A binder for this bacterial DUF1643 domain-containing protein has to suit several kinds of chemistry at once. The site spans strands, loops and stretches of helix, with greasy and aromatic side chains lying among acids, lysines and exposed backbone. Covering the nonpolar parts is favorable, but any polar group buried along the way gives up its water and needs a new partner.

The target sequence is MNQIIKGKVYSHELDGWLVSWESESEYRHWCHQTNENFVENLLVVMFNPGSLSGDGKNLRKDTTLRILREVCGPAGVNPFVVNLFDYASPSPDELFSNWEKRDGCGLIFSKLEMIKFSAFIMAYGDYENRGERDNEIKERIALIKSHLSEAREILLPKNSSGTPKHPMTWQRQKLKPTISKLLAEGIANC

The starting design, a 65-residue minibinder with two helices, is MTVKEAKERFQAAKKTYRDVFDDKDRLKADGSSSKEELKDVARRLYRATRELSIADFEYYAALSQ

This is the structural model for those sequences.
Amino acid sequence: MNQIIKGKVYSHELDGWLVSWESESEYRHWCHQTNENFVENLLVVMFNPGSLSGDGKNLRKDTTLRILREVCGPAGVNPFVVNLFDYASPSPDELFSNWEKRDGCGLIFSKLEMIKFSAFIMAYGDYENRGERDNEIKERIALIKSHLSEAREILLPKNSSGTPKHPMTWQRQKLKPTISKLLAEGIANC
Amino acid sequence: MTVKEAKERFQAAKKTYRDVFDDKDRLKADGSSSKEELKDVARRLYRATRELSIADFEYYAALSQ
């Protein structure tokens, strides 16, 4: 896969995450919580990065990342977060309104080819059935899965539509302990 | 750093990461691995992941110069 370099890519540690950005904070390619005592990295595939409260230099208010830390910690795994689309926005609706910006320089595919994972989860929510870009979203999901043939998907409770639940839904439906248990069991079986 | 140098660092970091990942799989499968061995490989995997991320960034930054 050819990579497209757009803007200045940089990485740094921010609020306990190692994070990769493009064009300051317009794109977030990945972020990775590292606890050096945990032996496994868990790939987490979400929809697109949320816009941060403030200037994009503070992850403490990112509710999604907090929820991931809360479920992954008890499971003894380090979440490595990637997205179907790298464009950071306050909501998927803003992503749809700015669809031409959905992709950054393509570093996610480079990462999936470089870094091996024993396990992954899909947590991108129910956006492929809204009548907006449905086929393009489904094509992106299939493309990402094609890079994960050596990793095992840990199956989590799904939306009634069959799509993966977003981490915010885990919190609203009080599923965090269940998710942690499934992650721990899935990692033990790798 | 030159593009050539950045590429070489990237390829070395990639190889190291893969070697440590394979070591982690071997140690987990062994069943007799000590807690200390698993903790050591976890730290090596952490360092290898960090180095690969830095080398990847520097390689693509060099290509964009």
């Amino acid at each position: 896969m050819n990579q497209i370099i757009k803007g200045k890519v940089y990485s740094h540690e921010l609020d306990g995450w190692l994070v990769s950005w493009e064009s300051e904070s317009e794109y977030r390619h990945w972020c990775h919580q590292t606890n050096e005592n945990f032996v496994e990295n868990l790939l987490v595939v979400m929809f697109n990065p949320g816009s941060l409260s403030g200037d994009g230099k503070n992850l403490r208010k990112d509710t999604t990342l907090r929820i991931l830390r809360e479920v992954c910690g008890p499971a003894g795994v380090n979440p490595f977060v990637v997205n179907l689309f790298d464009y950071a926005s306050p909501s998927p609706d803003e992503l749809f309104s700015n669809w031409e910006k959905r992709d950054g320089c393509g570093l996610i595919f480079s990462k999936l080819e470089m870094i091996k994972f024993s396990a992954f989860i899909m947590a991108y929510g129910d956006y492929e059935n809204r009548g907006e870009r449905d086929n393009e979203i489904k094509e992106r999901i299939a493309l990402i899965k094609s890079h994960l043939s050596e990793a095992r998907e840990i199956l989590l409770p799904k939306n009634s539509s069959g799509t993966p639940k977003h981490p915010m839904t885990w919190q609203r439906q009080k599923l965090k302990p269940t998710i942690s248990k499934l992650l721990a069991e899935g990692i033990a079986n790798c | 750093m030159t593009v050539k140098e950045a590429k070489e660092r990237f390829q070395a970091a990639k190889k190291t990461y893969r070697d440590v990942f394979d070591d982690k799989d071997r140690l987990k499968a062994d069943g007799s691995s000590s807690k200390e061995e698993l903790k050591d490989v976890a730290r090596r995997l952490y360092r290898a992941t960090r180095e690969l991320s830095i080398a990847d960034f520097e390689y693509y930054a060099a290509l964009s110069q």

All the structures and binding outcomes here are computed, and none has been measured.

At the start, the binder's first helix runs along target residues E113 to S118 and reaches target E40. Its second helix crosses the target's T34 to V39 loop, then H32, W30 and V9, and also meets target K111 and M114. Each mutant is compared with the running best, initially this starting design. Substitutions always belong to the binder.

The first mutant combines F10L, Y17F and F21L, and predicted binding is weaker. In the running best, these three aromatics on the first helix cover target M114 through F117, and Y17 also hydrogen bonds to the backbone of target K116. The leucines offer less surface and phenylalanine lacks tyrosine's hydroxyl. Any of these losses could matter, but the mutant cannot be placed reliably on the target, so its contacts are unknown.

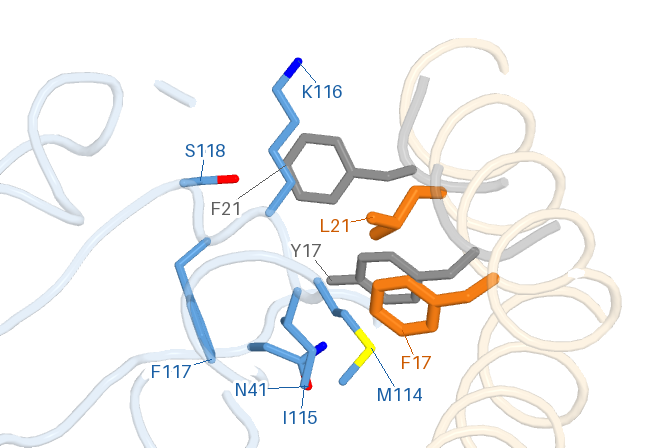
Y17F and F21L near target I115, K116 and F117, with old side chains in gray, new ones in orange and target residues in blue. Each close-up shows one of several predicted models, with close polar atoms joined by dashes; the text counts only contacts that most of the models share.

K28W with L52F is predicted to be severely damaging. Binder K28 forms a salt bridge with target E40, which tryptophan cannot keep, while L52 on the second helix rests against target M114 and I115, where a rigid ring may fit poorly. No dependable complex emerges to tell these explanations apart.

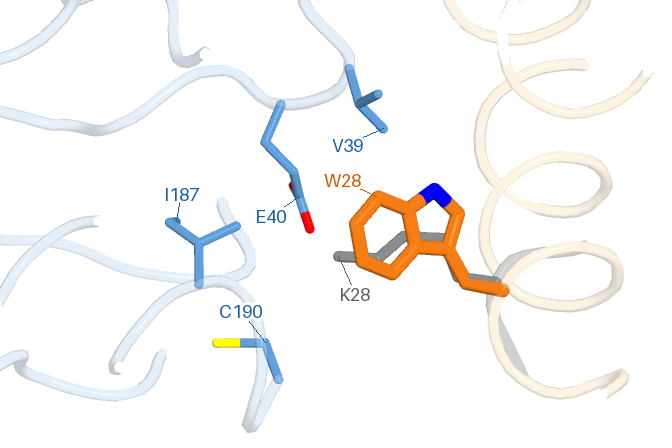
K28W beside target V39 and E40.

With K39R and L45E, predicted binding is weaker. Both positions lie on the second helix and only graze the target, K39 at target E36 and N37, and L45 at target V39 and N41. Arginine keeps the charge, whereas glutamate puts an acid near a valine. The docking becomes uncertain, and such light original contacts do little to explain why.

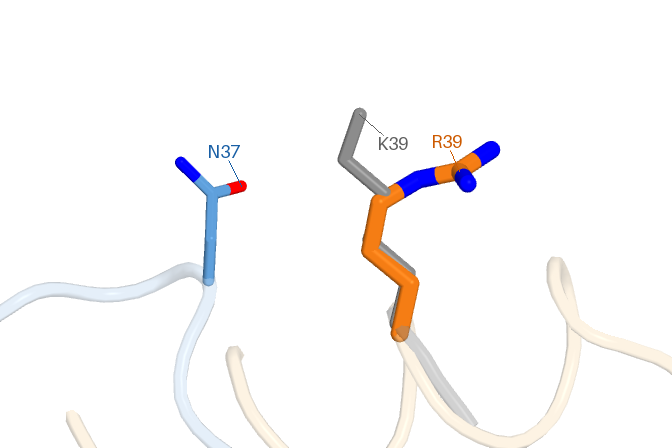
K39R near target N37, with the mutant laid onto the earlier design's pose.

T49N and S53D together are predicted to be tolerated, with no clear gain. Binder N49 hydrogen bonds to target H32, where threonine simply packed. D53 keeps serine's contact with target W30 and adds a salt bridge to target K111, but binder D56 loses its own bridge to that lysine. One acid seems to have replaced another, and the starting design remains the running best.

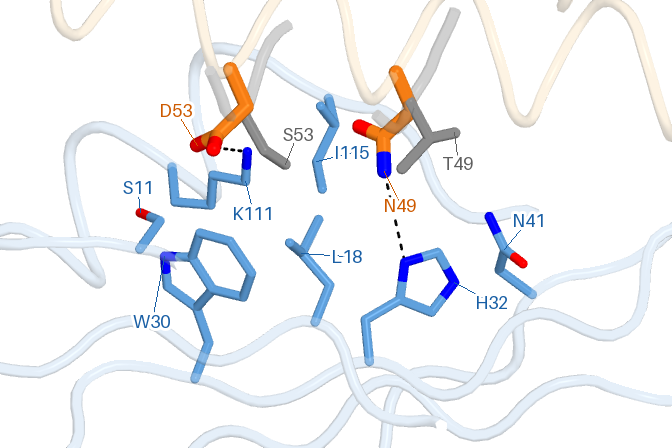
S53D and T49N among target W30, H32 and K111.

R43G, L45D and D56G, all on the second helix, leave predicted binding about the same. G43 makes a backbone-to-backbone hydrogen bond with target E36, against which the arginine had packed, and D45 hydrogen bonds to target N41. G56 gives up the bridge to target K111 and most of the contact with target M114. Gains and losses may be cancelling, and the substitutions are not kept.

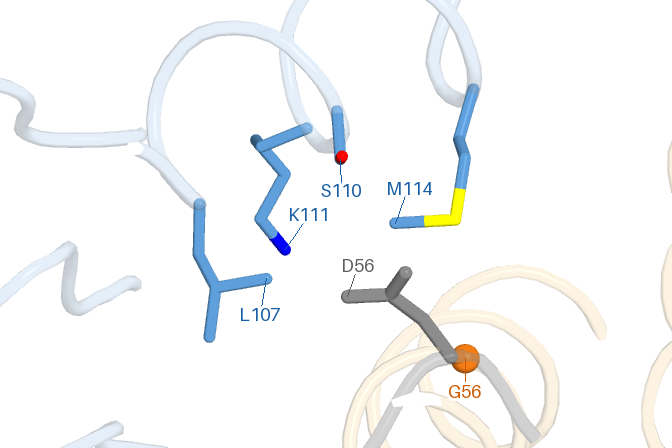
D56G near target K111 and M114.

Predicted binding is also essentially unchanged by R18K with D56S. On the first helix, lysine drops the hydrogen bond that R18 made to the backbone of target E113. Serine at 56 still touches target M114 but cannot form a salt bridge with target K111. Neither polar link appears essential at this stage, and the running best stays as it is.

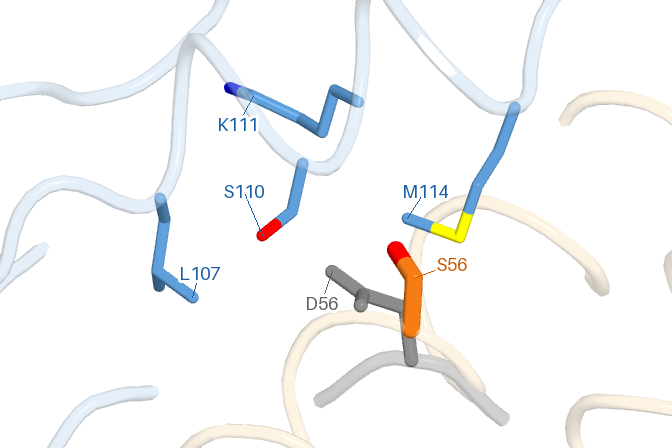
D56S alongside target K111 and M114.

The combination of K24R, L52F and Y60W makes predicted binding much weaker. Binder K24 pairs with target E40 and hydrogen bonds to target S118, while Y60, late in the second helix, has no steady partner. The mutant has no well-defined placement. Both mutants carrying L52F have fared badly, which casts suspicion on a ring against target M114 and I115 without isolating it.

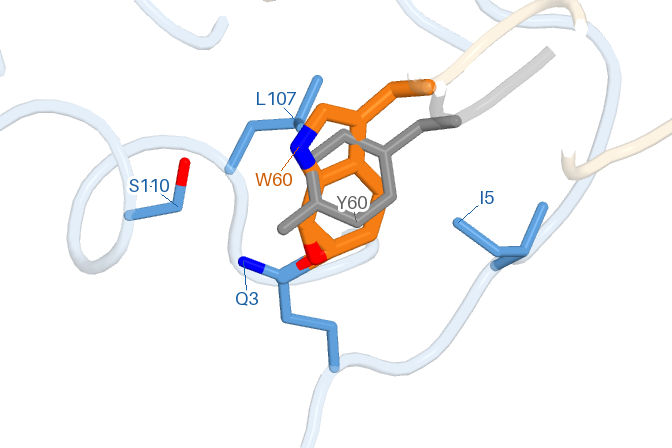
Y60W near target I5, L107 and S110.

Y17L paired with A42Y is predicted to be damaging. Leucine removes the ring that lies on target I115 and K116, along with the hydroxyl available for hydrogen bonding. On the second helix, tyrosine needs far more room than the alanine facing target V39. A gap at one spot or crowding at the other is plausible, though the modelled complex is too uncertain to show either.

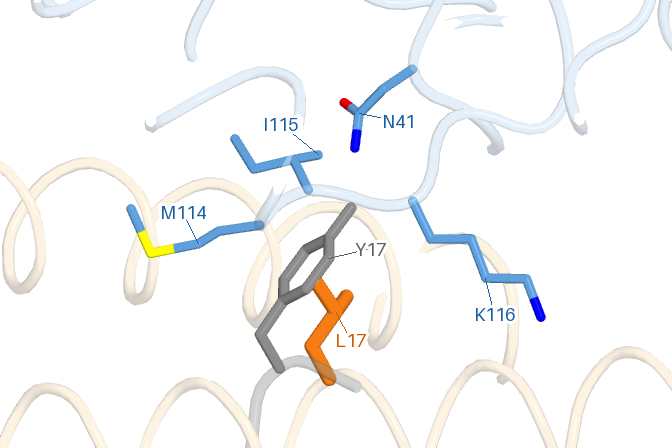
Y17L next to target I115 and K116.

F10Y and F57I give stronger predicted binding. Binder Y10 packs on target M114 just as the phenylalanine did. The visible change is on the second helix, where F57 touched only target V9 and I57 reaches target V9, Y10, S11, S20 and W30. A compact, branched side chain may nestle against these strands better than a flat ring, although the two substitutions are not tested separately. Both are carried into the new running best.

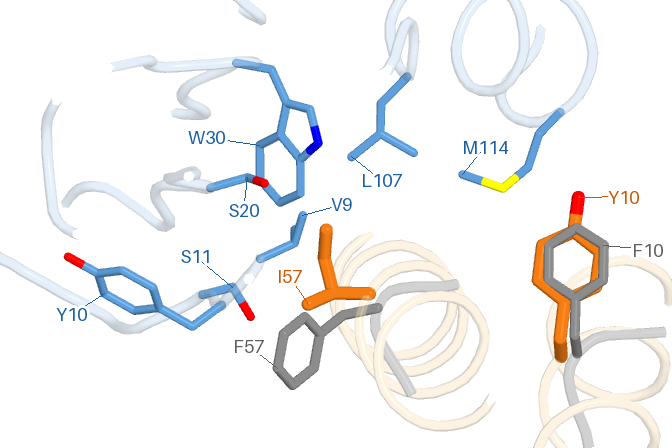
F57I and F10Y with target V9, Y10, S11, S20, W30 and M114.

Adding V41H and L52K is predicted to be highly damaging. Binder V41, on the second helix, only brushes target V39, but L52 sits against the nonpolar target pair M114 and I115. A lysine there would probably shed water without finding a compensating acid. That remains an inference, since the histidine comes with it and no trustworthy pose results.

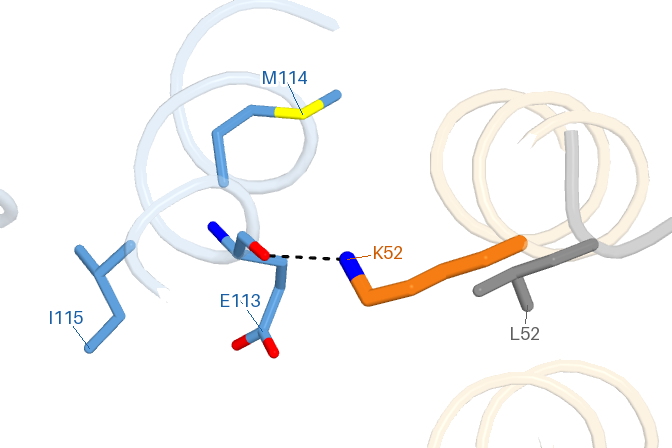
L52K near target E113, M114 and I115.

For Y17V with L63I, predicted binding is far weaker, and the binder finds no settled position. L63, near the end of the second helix, has no lasting target contact, so position 17 is the likelier cause. Valine is too short to replace tyrosine across target I115 and K116, and its side chain cannot hydrogen bond.

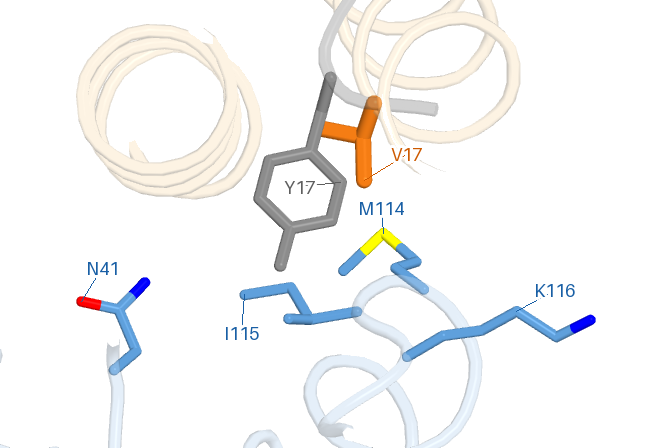
Y17V facing target I115 and K116.

Y17Q and L52M likewise make predicted binding much weaker. Glutamine can form hydrogen bonds but has no aromatic face, and methionine is greasy but lacks leucine's branched shape. Both original residues touch target I115, so the pair may disturb one shared patch from two sides. The prediction yields no firm arrangement in which to check this.

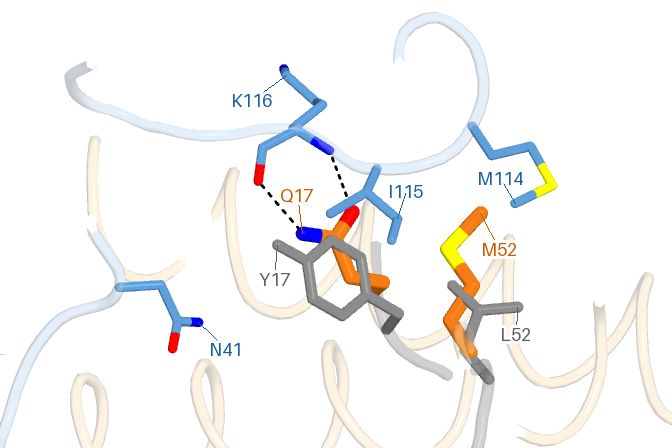
Y17Q and L52M around target M114, I115 and K116.

F21Y, R47Y and S53H are predicted to be advantageous as a set. Where serine touched only target W30, H53 packs on target L18, W30, K111 and I115 and hydrogen bonds to target H32 and K111. A ring with polar nitrogens seems well suited to this mixed surface. Binder Y21 keeps contact with target K116 but loses target F117, and position 47 on the second helix has no steady partner before or after. The contacts point to the histidine without proving it responsible, and all three join the running best.

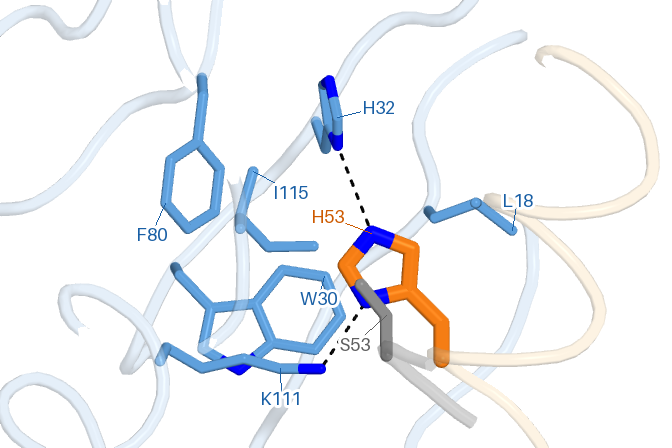
S53H among target L18, W30, H32, K111 and I115.

With Y60E and A61N, predicted binding is much stronger. Binder Y60, which by now packs on target V9 and L107, becomes a glutamate that forms a salt bridge with target K111. N61 packs on target V9 and hydrogen bonds to its backbone, where alanine had no stable contact. Elsewhere, binder H53 lets go of target K111 and I115, while binder K14 and R18 both gain salt bridges to target E113. Polar anchors at the end of the second helix may help seat the whole binder, and this mutant becomes the running best.

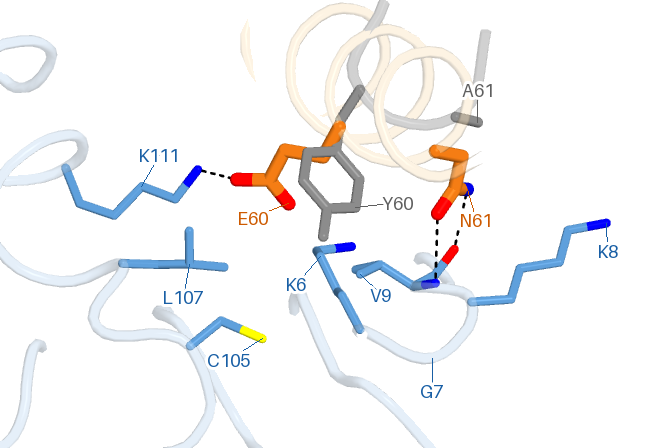
Y60E and A61N near target V9, L107 and K111.

Y17W, K24V and A42L together are predicted to be severely damaging. Tryptophan keeps an aromatic ring by target I115 and K116, but a larger one with its hydrogen bond donor in a different place. Valine shortens K24, which now lies on target V39, and leucine enlarges A42, which now meets target N37 and F38. With no credible pose the blame cannot be divided, though every mutant that replaces Y17 has lost ground.

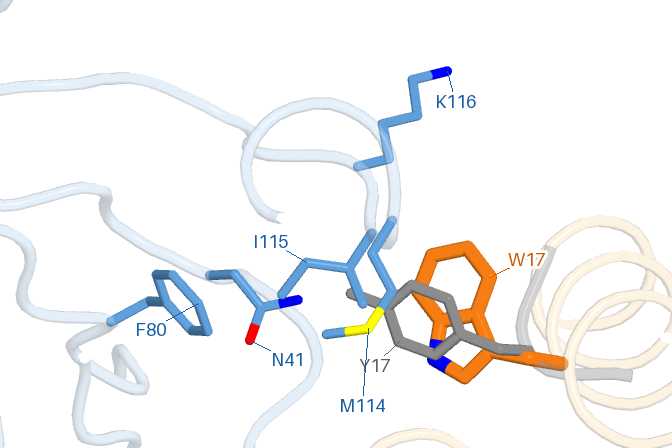
Y17W beside target F80, I115 and K116.

L45A with D56M leaves predicted binding far weaker. Alanine scarcely reaches target V39, on which the leucine had come to rest. M56 packs on target K111 and M114 but loses the salt bridge, and binder K14 and R18 lose their bridges to target E113. Glycine and serine at 56 were tolerated in the starting design, so the missing charge alone is an incomplete explanation. Methionine's bulk, the trimmed leucine or the changed surroundings could all contribute.

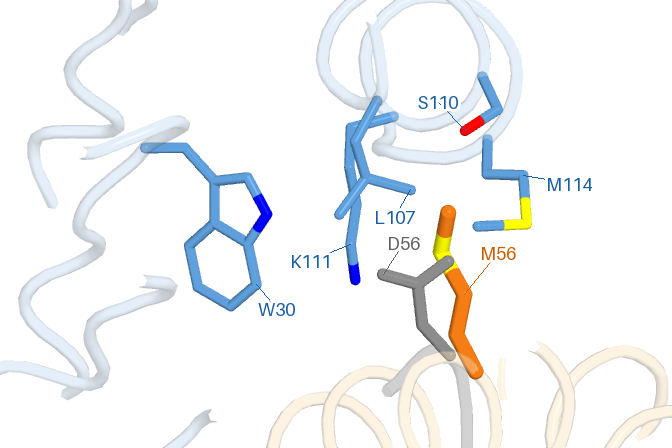
D56M near target L107, K111 and M114.

Predicted binding is weaker with Y21L and Y46F. In the running best, Y21 packs on target K116 and F117 and hydrogen bonds to the backbone of target F117 and to both the backbone and side chain of target S118. Leucine retains only the K116 contact. F46 on the second helix covers target T34, N35 and E36 as the tyrosine did, so position 21 looks the more likely cause. The salt bridges to target E113 vanish here too.

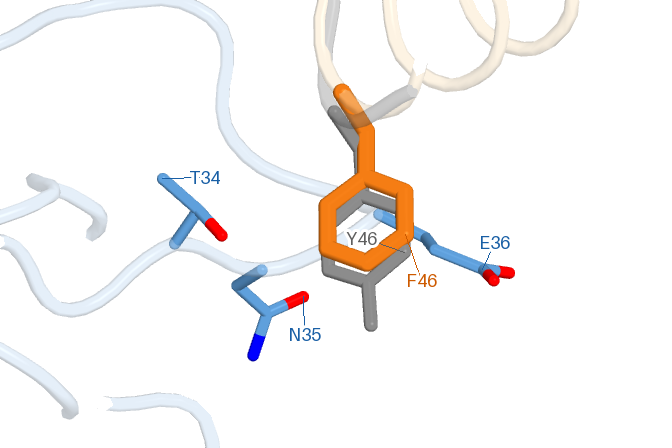
Y46F against target T34, N35 and E36.

The pairing of H53D and I57F makes predicted binding much weaker. D53 gains a salt bridge to target K111 and still touches target L18 and W30, but loses histidine's hydrogen bonds to target S11 and H32 and its packing on target V19 and S20. F57 picks up target L18 and W30 while leaving target V9. The bridges to target E113 break again, suggesting that the fit on the strands affects the other helix. Aspartate was tolerated at 53 earlier, but there it replaced a serine with much less to lose.

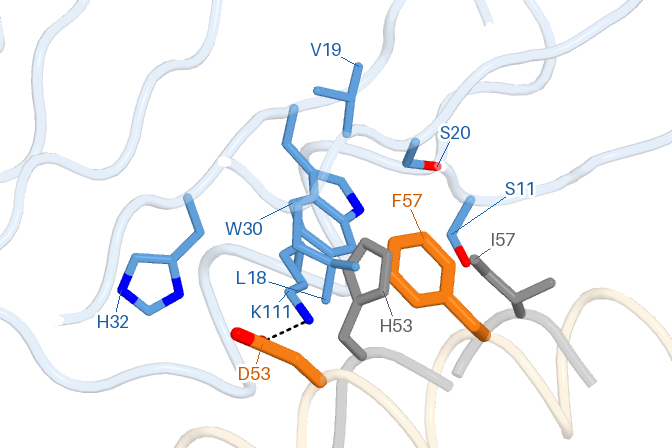
H53D and I57F with target S11, L18, S20, W30 and H32.

The best design overall carries F10Y, F21Y, R47Y, S53H, F57I, Y60E and A61N. Its modelled interface is confident, and its predicted binding is much stronger than at the start.

Its sequence is MTVKEAKERYQAAKKTYRDVYDDKDRLKADGSSSKEELKDVARRLYYATRELHIADIEYENALSQ

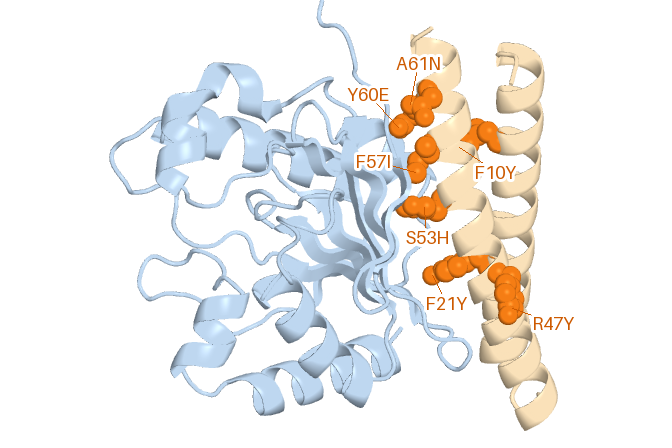
The whole final complex, with the target in pale blue, the binder in pale orange and side chains that differ from the start as orange spheres.

The predictions favor a binder that holds both the target's M114 to S118 stretch and the neighboring strands, with the caveat that every substitution was tested in company. On the first stretch, they favor tyrosines at binder positions 17 and 21, which combine packing with hydrogen bonds to the target backbone, and leucine at 52 against target M114. On the strands, they favor histidine at 53, branched isoleucine at 57 and asparagine at 61. Complementary charges complete the modelled interface, with binder D56 and E60 at target K111, binder K14 and R18 at target E113, and binder K28 at target E40.

The changes to avoid, on this computed evidence, are replacing Y17 or L52, shrinking Y21 to leucine, and enlarging A42 beside the target loop. Once the binder fits closely, methionine at 56 is also suspect, as is trading the contacts of H53 and I57 for an extra salt bridge and a bigger ring.